Researcher: The target is a DUF1062 domain-containing protein from Plantactinospora.

Target sequence: MRTDQVWEATLPQRCRSCGGLQSCRAWEALVQDRLQWTILGSCPGCGDGEEEFGWDESPPSVRSALIRQCGLFRLRLAPTPELPRVSLMAALRKDGATLADVPALAERLVRTGVTGTEIEMRLLELRLNAVGAQATVTREDGAGVAAVS

Starting binder: SESAQYILMQAADKLFDEVEDMGLVLVYIIIELVEELGDGSVYIEFEVFMRDAETGEPHSVDVDVTLDEDDSEAEQIQTGADVIRDAIKEFLAQ

Modelled complex:
Amino acid sequence: MRTDQVWEATLPQRCRSCGGLQSCRAWEALVQDRLQWTILGSCPGCGDGEEEFGWDESPPSVRSALIRQCGLFRLRLAPTPELPRVSLMAALRKDGATLADVPALAERLVRTGVTGTEIEMRLLELRLNAVGAQATVTREDGAGVAAVS
Amino acid sequence: SESAQYILMQAADKLFDEVEDMGLVLVYIIIELVEELGDGSVYIEFEVFMRDAETGEPHSVDVDVTLDEDDSEAEQIQTGADVIRDAIKEFLAQ
């Protein structure tokens, strides 16, 4: 049974109330076609903690912790000759690519793919498939990140 | 408290398009206090972080809300959305 599962990592943070170290929980989720991220900590020293959540782009510490603890994921695009180029470009622009970067990104998606957290790749998969592309997401087999995007 | 986080997350999600129409983008929220009151109501203090949609300039507003225990989840979410919206409108009126 597949649900919209949250991928969760742990990361160290300083408690804003008392300055003590805590191990926070952090995760990403796909909610209403947006990436949503959360950091949740409860300080063992004072019992207080800040809860943070946001959208679109996870803080670098959250993203790095998720990749290291939960895995790196790759999205590849199968060649789809019947797909209008403007439809592919619109999907990539909605994901945040600049107009100048779209042709190179589209070629890279077919050739090697792009990498990120599972939710980043599932969101891109959702957007690409919505325009008729054939995207697949797979977990990398323990290899380090090969691409910089 | 995960239920306060859930309610505020859903409330902000309802506002995303409306806030963008105001020229702002919701970026993240920090919950600073969750307190259960004697009658079972929940009082929440939080800060809403935004950026100007055109310039990227960061902004934030402090918001508080009391959620009535007798309200449904949908009503609590709407209450949260109403107080966030009002705080943003007040900020923009400065």
């Amino acid at each position: 049974m597949r649900t919209d599962q949250v991928w969760e990592a742990t990361l160290p943070q300083r408690c804003r109330s008392c300055g003590g170290l805590q191990s926070c929980r952090a995760w990403e989720a796909l909610v209403q076609d947006r990436l949503q991220w959360t950091i949740l900590g409860s300080c063992p020293g004072c019992g207080d903690g800040e809860e943070e959540f946001g959208w679109d782009e996870s803080p670098p510490s959250v993203r790095s912790a998720l990749i290291r603890q939960c895995g790196l994921f790759r999205l590849r695009l199968a060649p789809t000759p019947e797909l209008p180029r403007v439809s592919l470009m619109a999907a990539l622009r909605k994901d945040g690519a600049t107009l100048a970067d779209v042709p190179a990104l589209a070629e890279r998606l077919v050739r090697t793919g792009v990498t990120g957290t599972e939710i980043e790749m599932r969101l891109l998969e959702l957007r690409l498939n919505a325009v008729g592309a054939q995207a697949t997401v797979t977990r990398e087999d323990g290899a380090g990140v090969a691409a910089v995007s | 408290s995960e239920s306060a986080q859930y309610i505020l997350m859903q409330a902000a999600d309802k506002l995303f398009d409306e806030v963008e129409d105001m020229g702002l983008v919701l970026v993240y929220i920090i919950i600073e206090l969750v307190e259960e009151l004697g009658d079972g109501s929940v009082y929440i203090e939080f800060e809403v972080f935004m950026r100007d949609a055109e310039t990227g300039e960061p902004h934030s507003v402090d918001v508080d809300v009391t959620l009535d225990e007798d309200d449904s989840e949908a009503e609590q979410i709407q209450t949260g959305a109403d107080v966030i919206r009002d705080a943003i409108k007040e900020f923009l009126a400065q």

Modeller: All structures and effects on binding here are computed predictions, not measurements.

Researcher: If we swap in M9→Q, is the binder predicted to hold the target any differently?

Modeller: Not really, so the baseline stays. Methionine in the binder's first helix rests against target Q36 and F53. Glutamine keeps those contacts and adds hydrogen bonds to Q36 and T38, but binder Q5 loses its own bond to T38, so the changes may cancel.

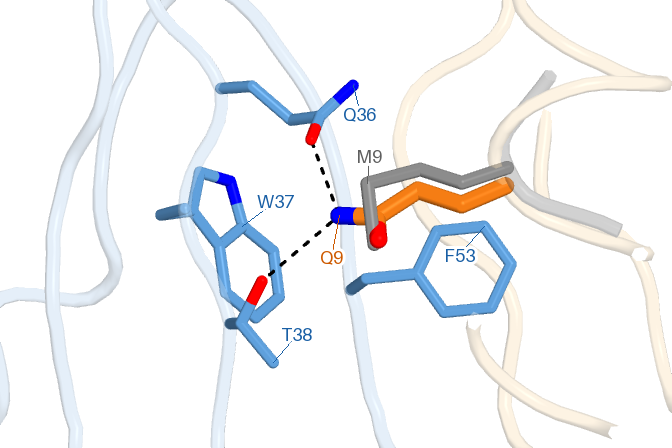
M9→Q beside target Q36, T38 and F53, with the old side chain gray, the new one orange and target residues blue. In every panel, a dashed line is a polar contact in that particular model; the text counts only contacts that most of the models share.

Researcher: Would M9→D/Y28→D help or hurt the modelled interaction?

Modeller: Hurt, badly. The binder can no longer be placed reliably. Short, charged aspartates probably substitute poorly for a methionine against target F53 and a first-strand tyrosine against target W37, though their effects can't be separated.

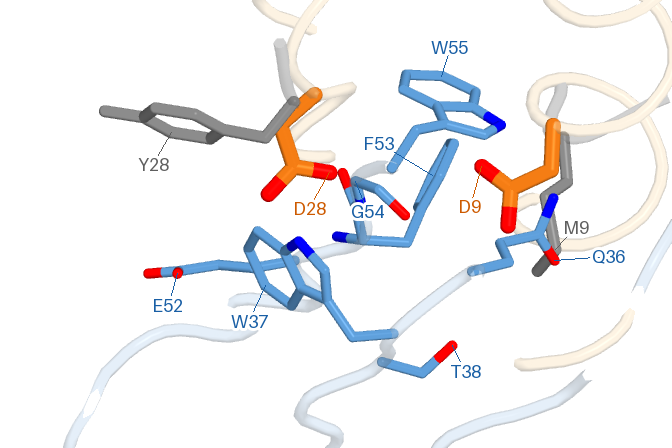
M9→D/Y28→D laid onto the earlier pose, near target Q36, W37 and F53.

Researcher: Does E2→R/L26→Q help or hurt predicted binding?

Modeller: It hurts greatly. Binder E2 pairs with target R25 and touches L40, whereas arginine, sharing R25's charge, finds no lasting partner. On the binder's strand, glutamine gives up leucine's contact with target W55 for a hydrogen bond to E57. Either loss could matter.

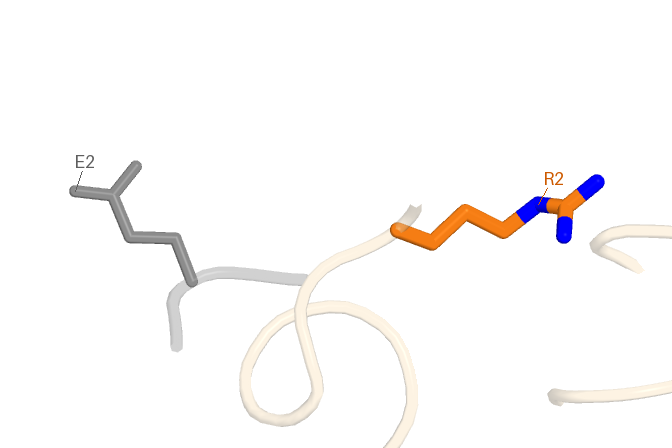
E2→R, with the old binder laid onto the new pose and no target residue near enough to draw.

Researcher: Is S1→N/Q5→E a predicted upgrade over the baseline?

Modeller: No, a downgrade. The binder's first residue loses its backbone hydrogen bond to target E51. Glutamate at helix position 5 keeps glutamine's contacts with target T38 and F53, but brings negative charge close to E51, which may repel it.

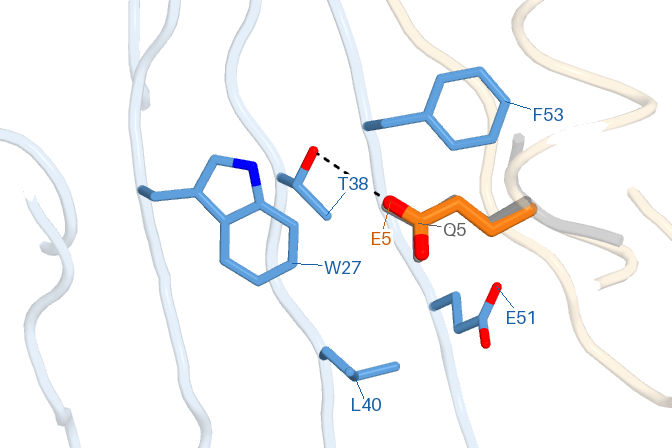
Q5→E among target T38, L40, E51 and F53.

Researcher: Tell me plainly whether E20→W/I31→T helps or harms binding in the prediction.

Modeller: It harms it severely, leaving no dependable binding arrangement. Binder E20 has no steady target contact, while I31 pairs backbones with target E51 and lies against E51 and F53. I suspect the smaller, more polar threonine weakens that end of the strand, but the bulky tryptophan could contribute.

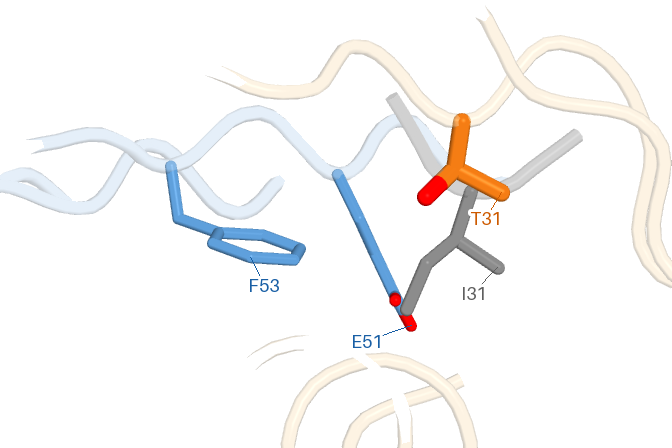
I31→T beside target E51 and F53.

Researcher: With Q5→E/A93→G, does the modelled hold change?

Modeller: Yes, it weakens. Binder position 5 still touches target T38 and F53, and position 93, in the second helix, stays off the interface, so contacts don't explain it. Both designs with E5 fall behind, which casts suspicion on the acid, though glycine could also loosen its helix.

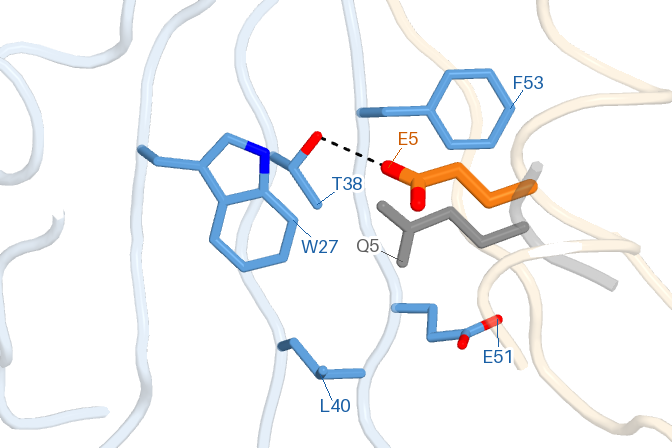
Q5→E near target T38, E51 and F53.

Researcher: Would I29→Q/I30→V be expected to help or hurt?

Modeller: Hurt, and heavily, with no trustworthy placement on the target. Binder I29 pairs backbones with target F53 and nestles against F53 and W55, while I30 touches E50 and E52. Polar glutamine between those rings is the likelier problem, but neither substitution appears alone.

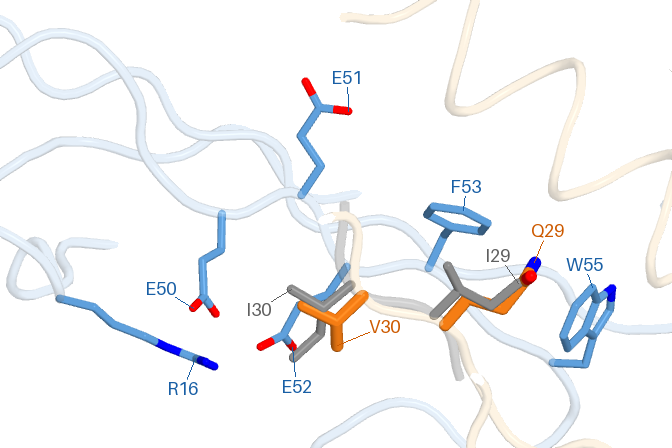
I29→Q/I30→V near target E50, E52, F53 and W55.

Researcher: Does L8→D help or hurt the computed interaction?

Modeller: It hurts. This helix leucine sits against target F53, while aspartate only grazes V31 and Q36. Binder S1 and E2 also lose their contacts, suggesting that the helix shifts without its hydrophobic support.

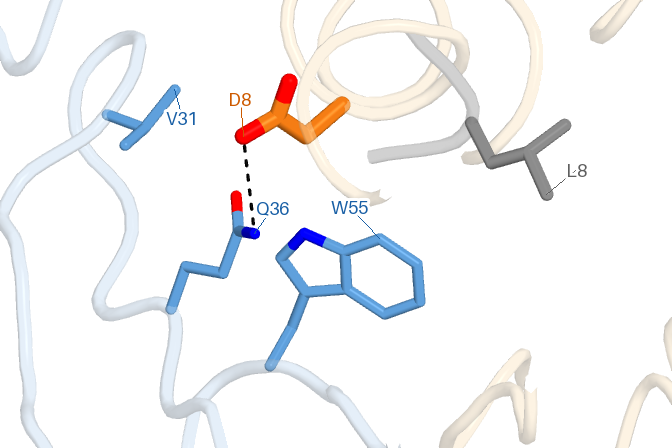
L8→D, with the old binder laid onto the new pose, near target V31, Q36 and W55.

Researcher: Is Y28→S an upgrade for predicted binding?

Modeller: Yes, and it becomes the baseline. Serine still touches target W37, so the tyrosine ring seems dispensable. Binder I30 now reaches target R16, although Q5 loses its hydrogen bond to T38. Perhaps a smaller side chain lets the strands settle together more comfortably.

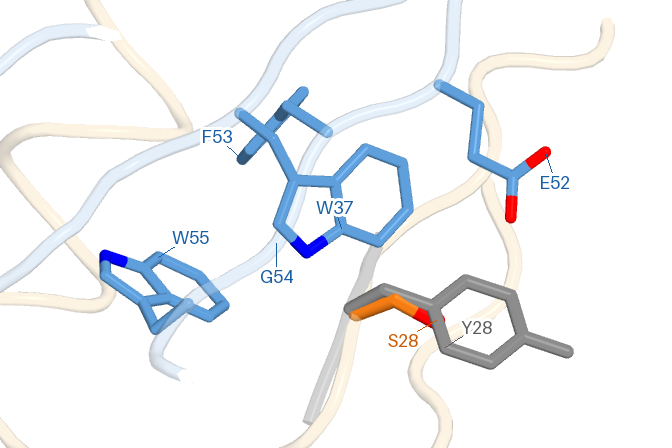
Y28→S beside target W37, E52 and G54.

Researcher: Tell me plainly whether S28→G is predicted to help or harm.

Modeller: Harm, by a wide margin, so serine stays. Glycine loses the contact with target W37 and merely brushes F53, G54 and W55. Having no side chain, it probably also makes the binder's strand too flexible.

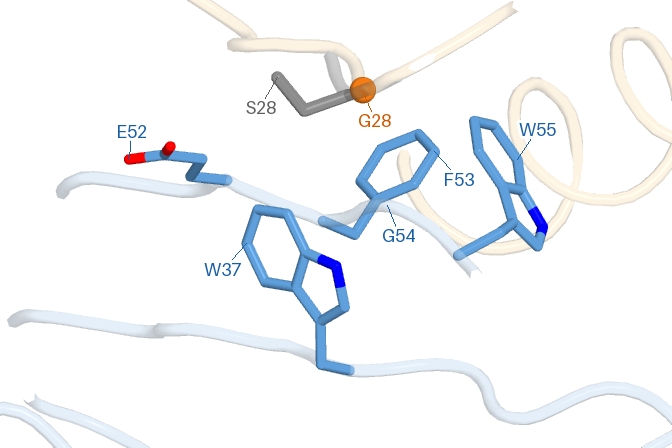
S28→G near target W37, F53, G54 and W55.

Researcher: If we swap in D13→Q/I30→K, does the predicted hold change?

Modeller: Yes, it improves, and both substitutions join the baseline. On the helix, glutamine keeps aspartate's hydrogen bond to target W55 and also leans against V31 and W55. On the strand, lysine keeps isoleucine's contact with target E52 and drops the one with R16. Lysine may suit that acidic neighbour, although no salt bridge appears. This design alone can't apportion the credit.

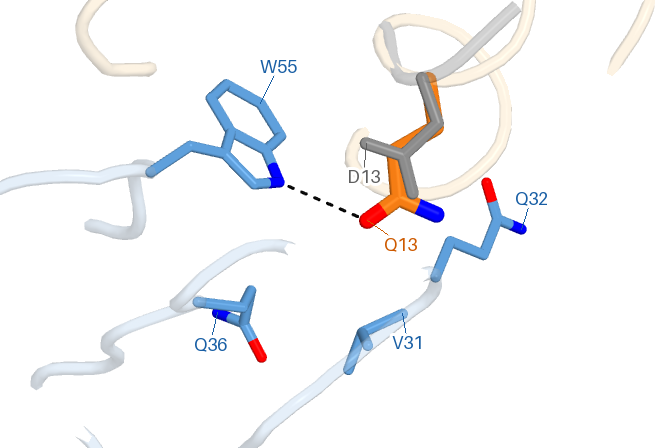
D13→Q among target V31, Q32, Q36 and W55.

Researcher: Would Q13→D help or hurt the modelled binding?

Modeller: Neither, really, so Q13 stays. Aspartate loses the contacts with target V31 and W55 and only skims Q32, while the binder's strand picks up contacts with E52, F53 and W55. Since this reversal costs so little, I30→K probably supplies much of the preceding gain.

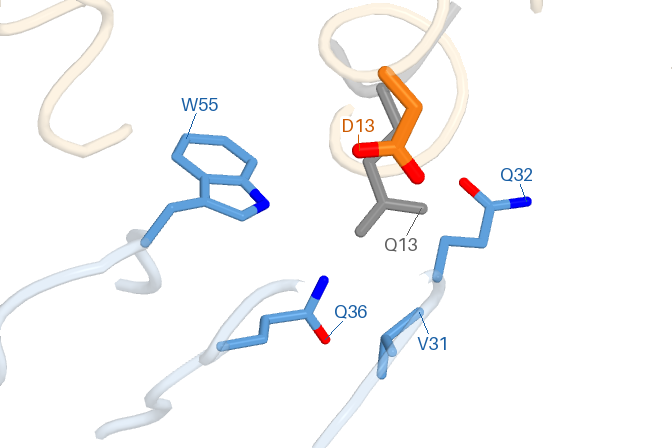
Q13→D near target V31, Q32 and W55.

Researcher: Does Q5→R/Y43→R help or hurt in the prediction?

Modeller: Neither, and the baseline is unchanged. Arginine at binder position 5 keeps the contact with target F53, reaches L40 and forms a salt bridge with E51, but binder E2 loses touch with L40. Position 43, on the second strand, stays away from the target. A new salt bridge needn't bring a net gain.

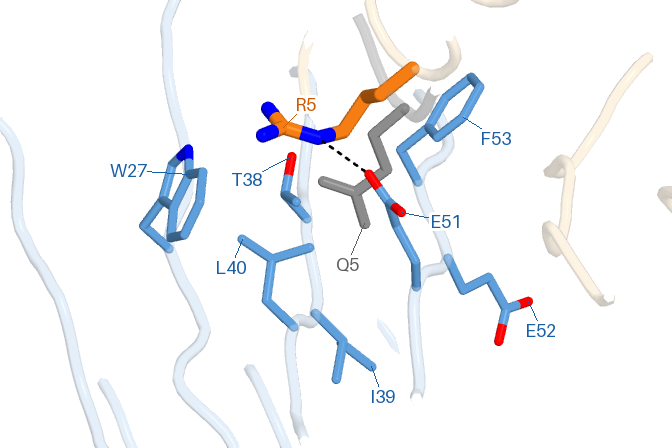
Q5→R beside target L40, E51 and F53.

Researcher: Is F16→D a predicted upgrade over the baseline?

Modeller: No, a downgrade. This helix phenylalanine lies against target R34 and W55. Aspartate forms a salt bridge with R34 but abandons W55, and the charge pair apparently can't replace the ring's broad contact.

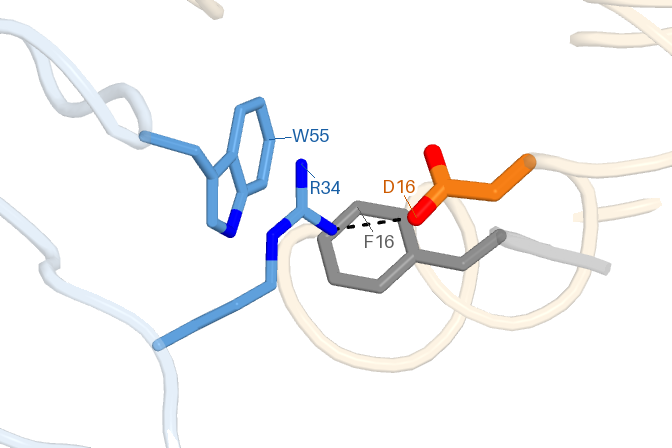
F16→D beside target R34 and W55.

Researcher: Tell me plainly whether M9→D/K30→I helps or harms expected binding.

Modeller: It harms it greatly, and no convincing complex emerges. The binder gives up methionine against target Q36 and F53, and lysine against E52. Earlier baselines dock with I30, whereas neither design with D9 docks reliably, so a short acid beside F53 is the main suspect.

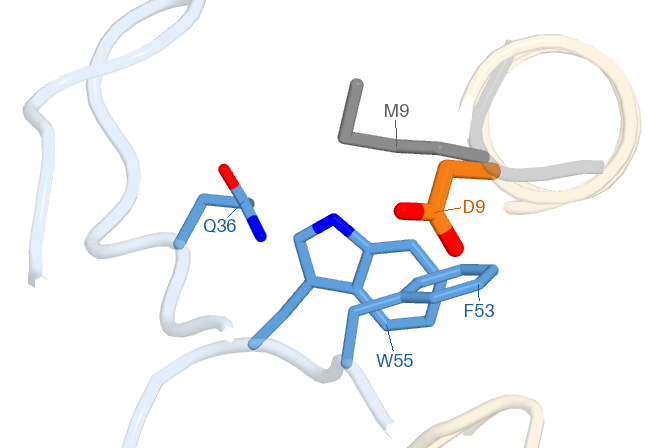
M9→D laid onto the earlier pose, near target Q36, F53 and W55.

Researcher: With K30→Q, is the binder predicted to hold on any differently?

Modeller: Not really, so lysine stays. Glutamine touches target E52 just as lysine does. This suggests that a long polar side chain suffices here, even without positive charge.

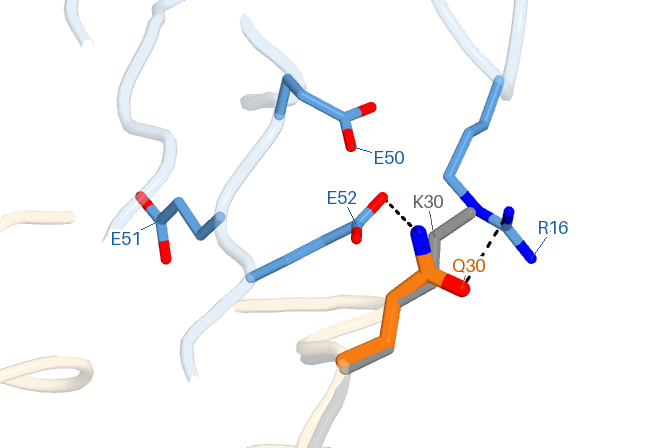
K30→Q near target R16, E50 and E52.

Researcher: Which design is best overall?

Modeller: The one carrying D13→Q/Y28→S/I30→K. It is predicted to bind far better than the start, with a confidently modelled interface.

Final binder: SESAQYILMQAAQKLFDEVEDMGLVLVSIKIELVEELGDGSVYIEFEVFMRDAETGEPHSVDVDVTLDEDDSEAEQIQTGADVIRDAIKEFLAQ

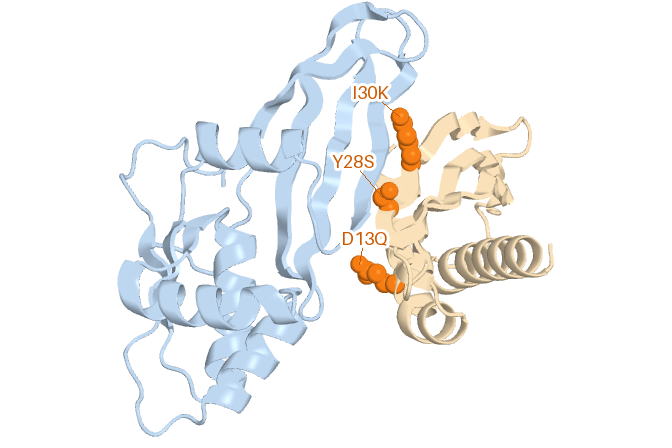
The final complex, with the target pale blue, the binder pale orange and side chains that differ from the start as orange spheres.

Researcher: What does this target want from a binder?

Modeller: The predictions favor a strand that pairs with the target's own, and a helix covering its aromatic side chains. Binder V27, I29 and I31 make backbone hydrogen bonds to target W55, F53 and E51. Binder L8, M9 and I29 cover F53, while A12, F16 and L26 meet W55. These side chains are best kept largely hydrophobic, although glutamine is tolerated at 9.

Binder position 28 favors small serine, which touches target W37 and hydrogen-bonds to E52 in the final model. Position 30 suits lysine or glutamine, 13 accepts glutamine or aspartate, and 5 appears to accept glutamine or arginine. At the edges, binder E2 and E32 form salt bridges with target R25 and R16.

The predictions argue against glycine at binder position 28 and aspartate at 8 or 16. Less certainly, because these come with other substitutions, they disfavor acids at 5 and 9, arginine at 2, and polar replacements at 26, 29 and 31.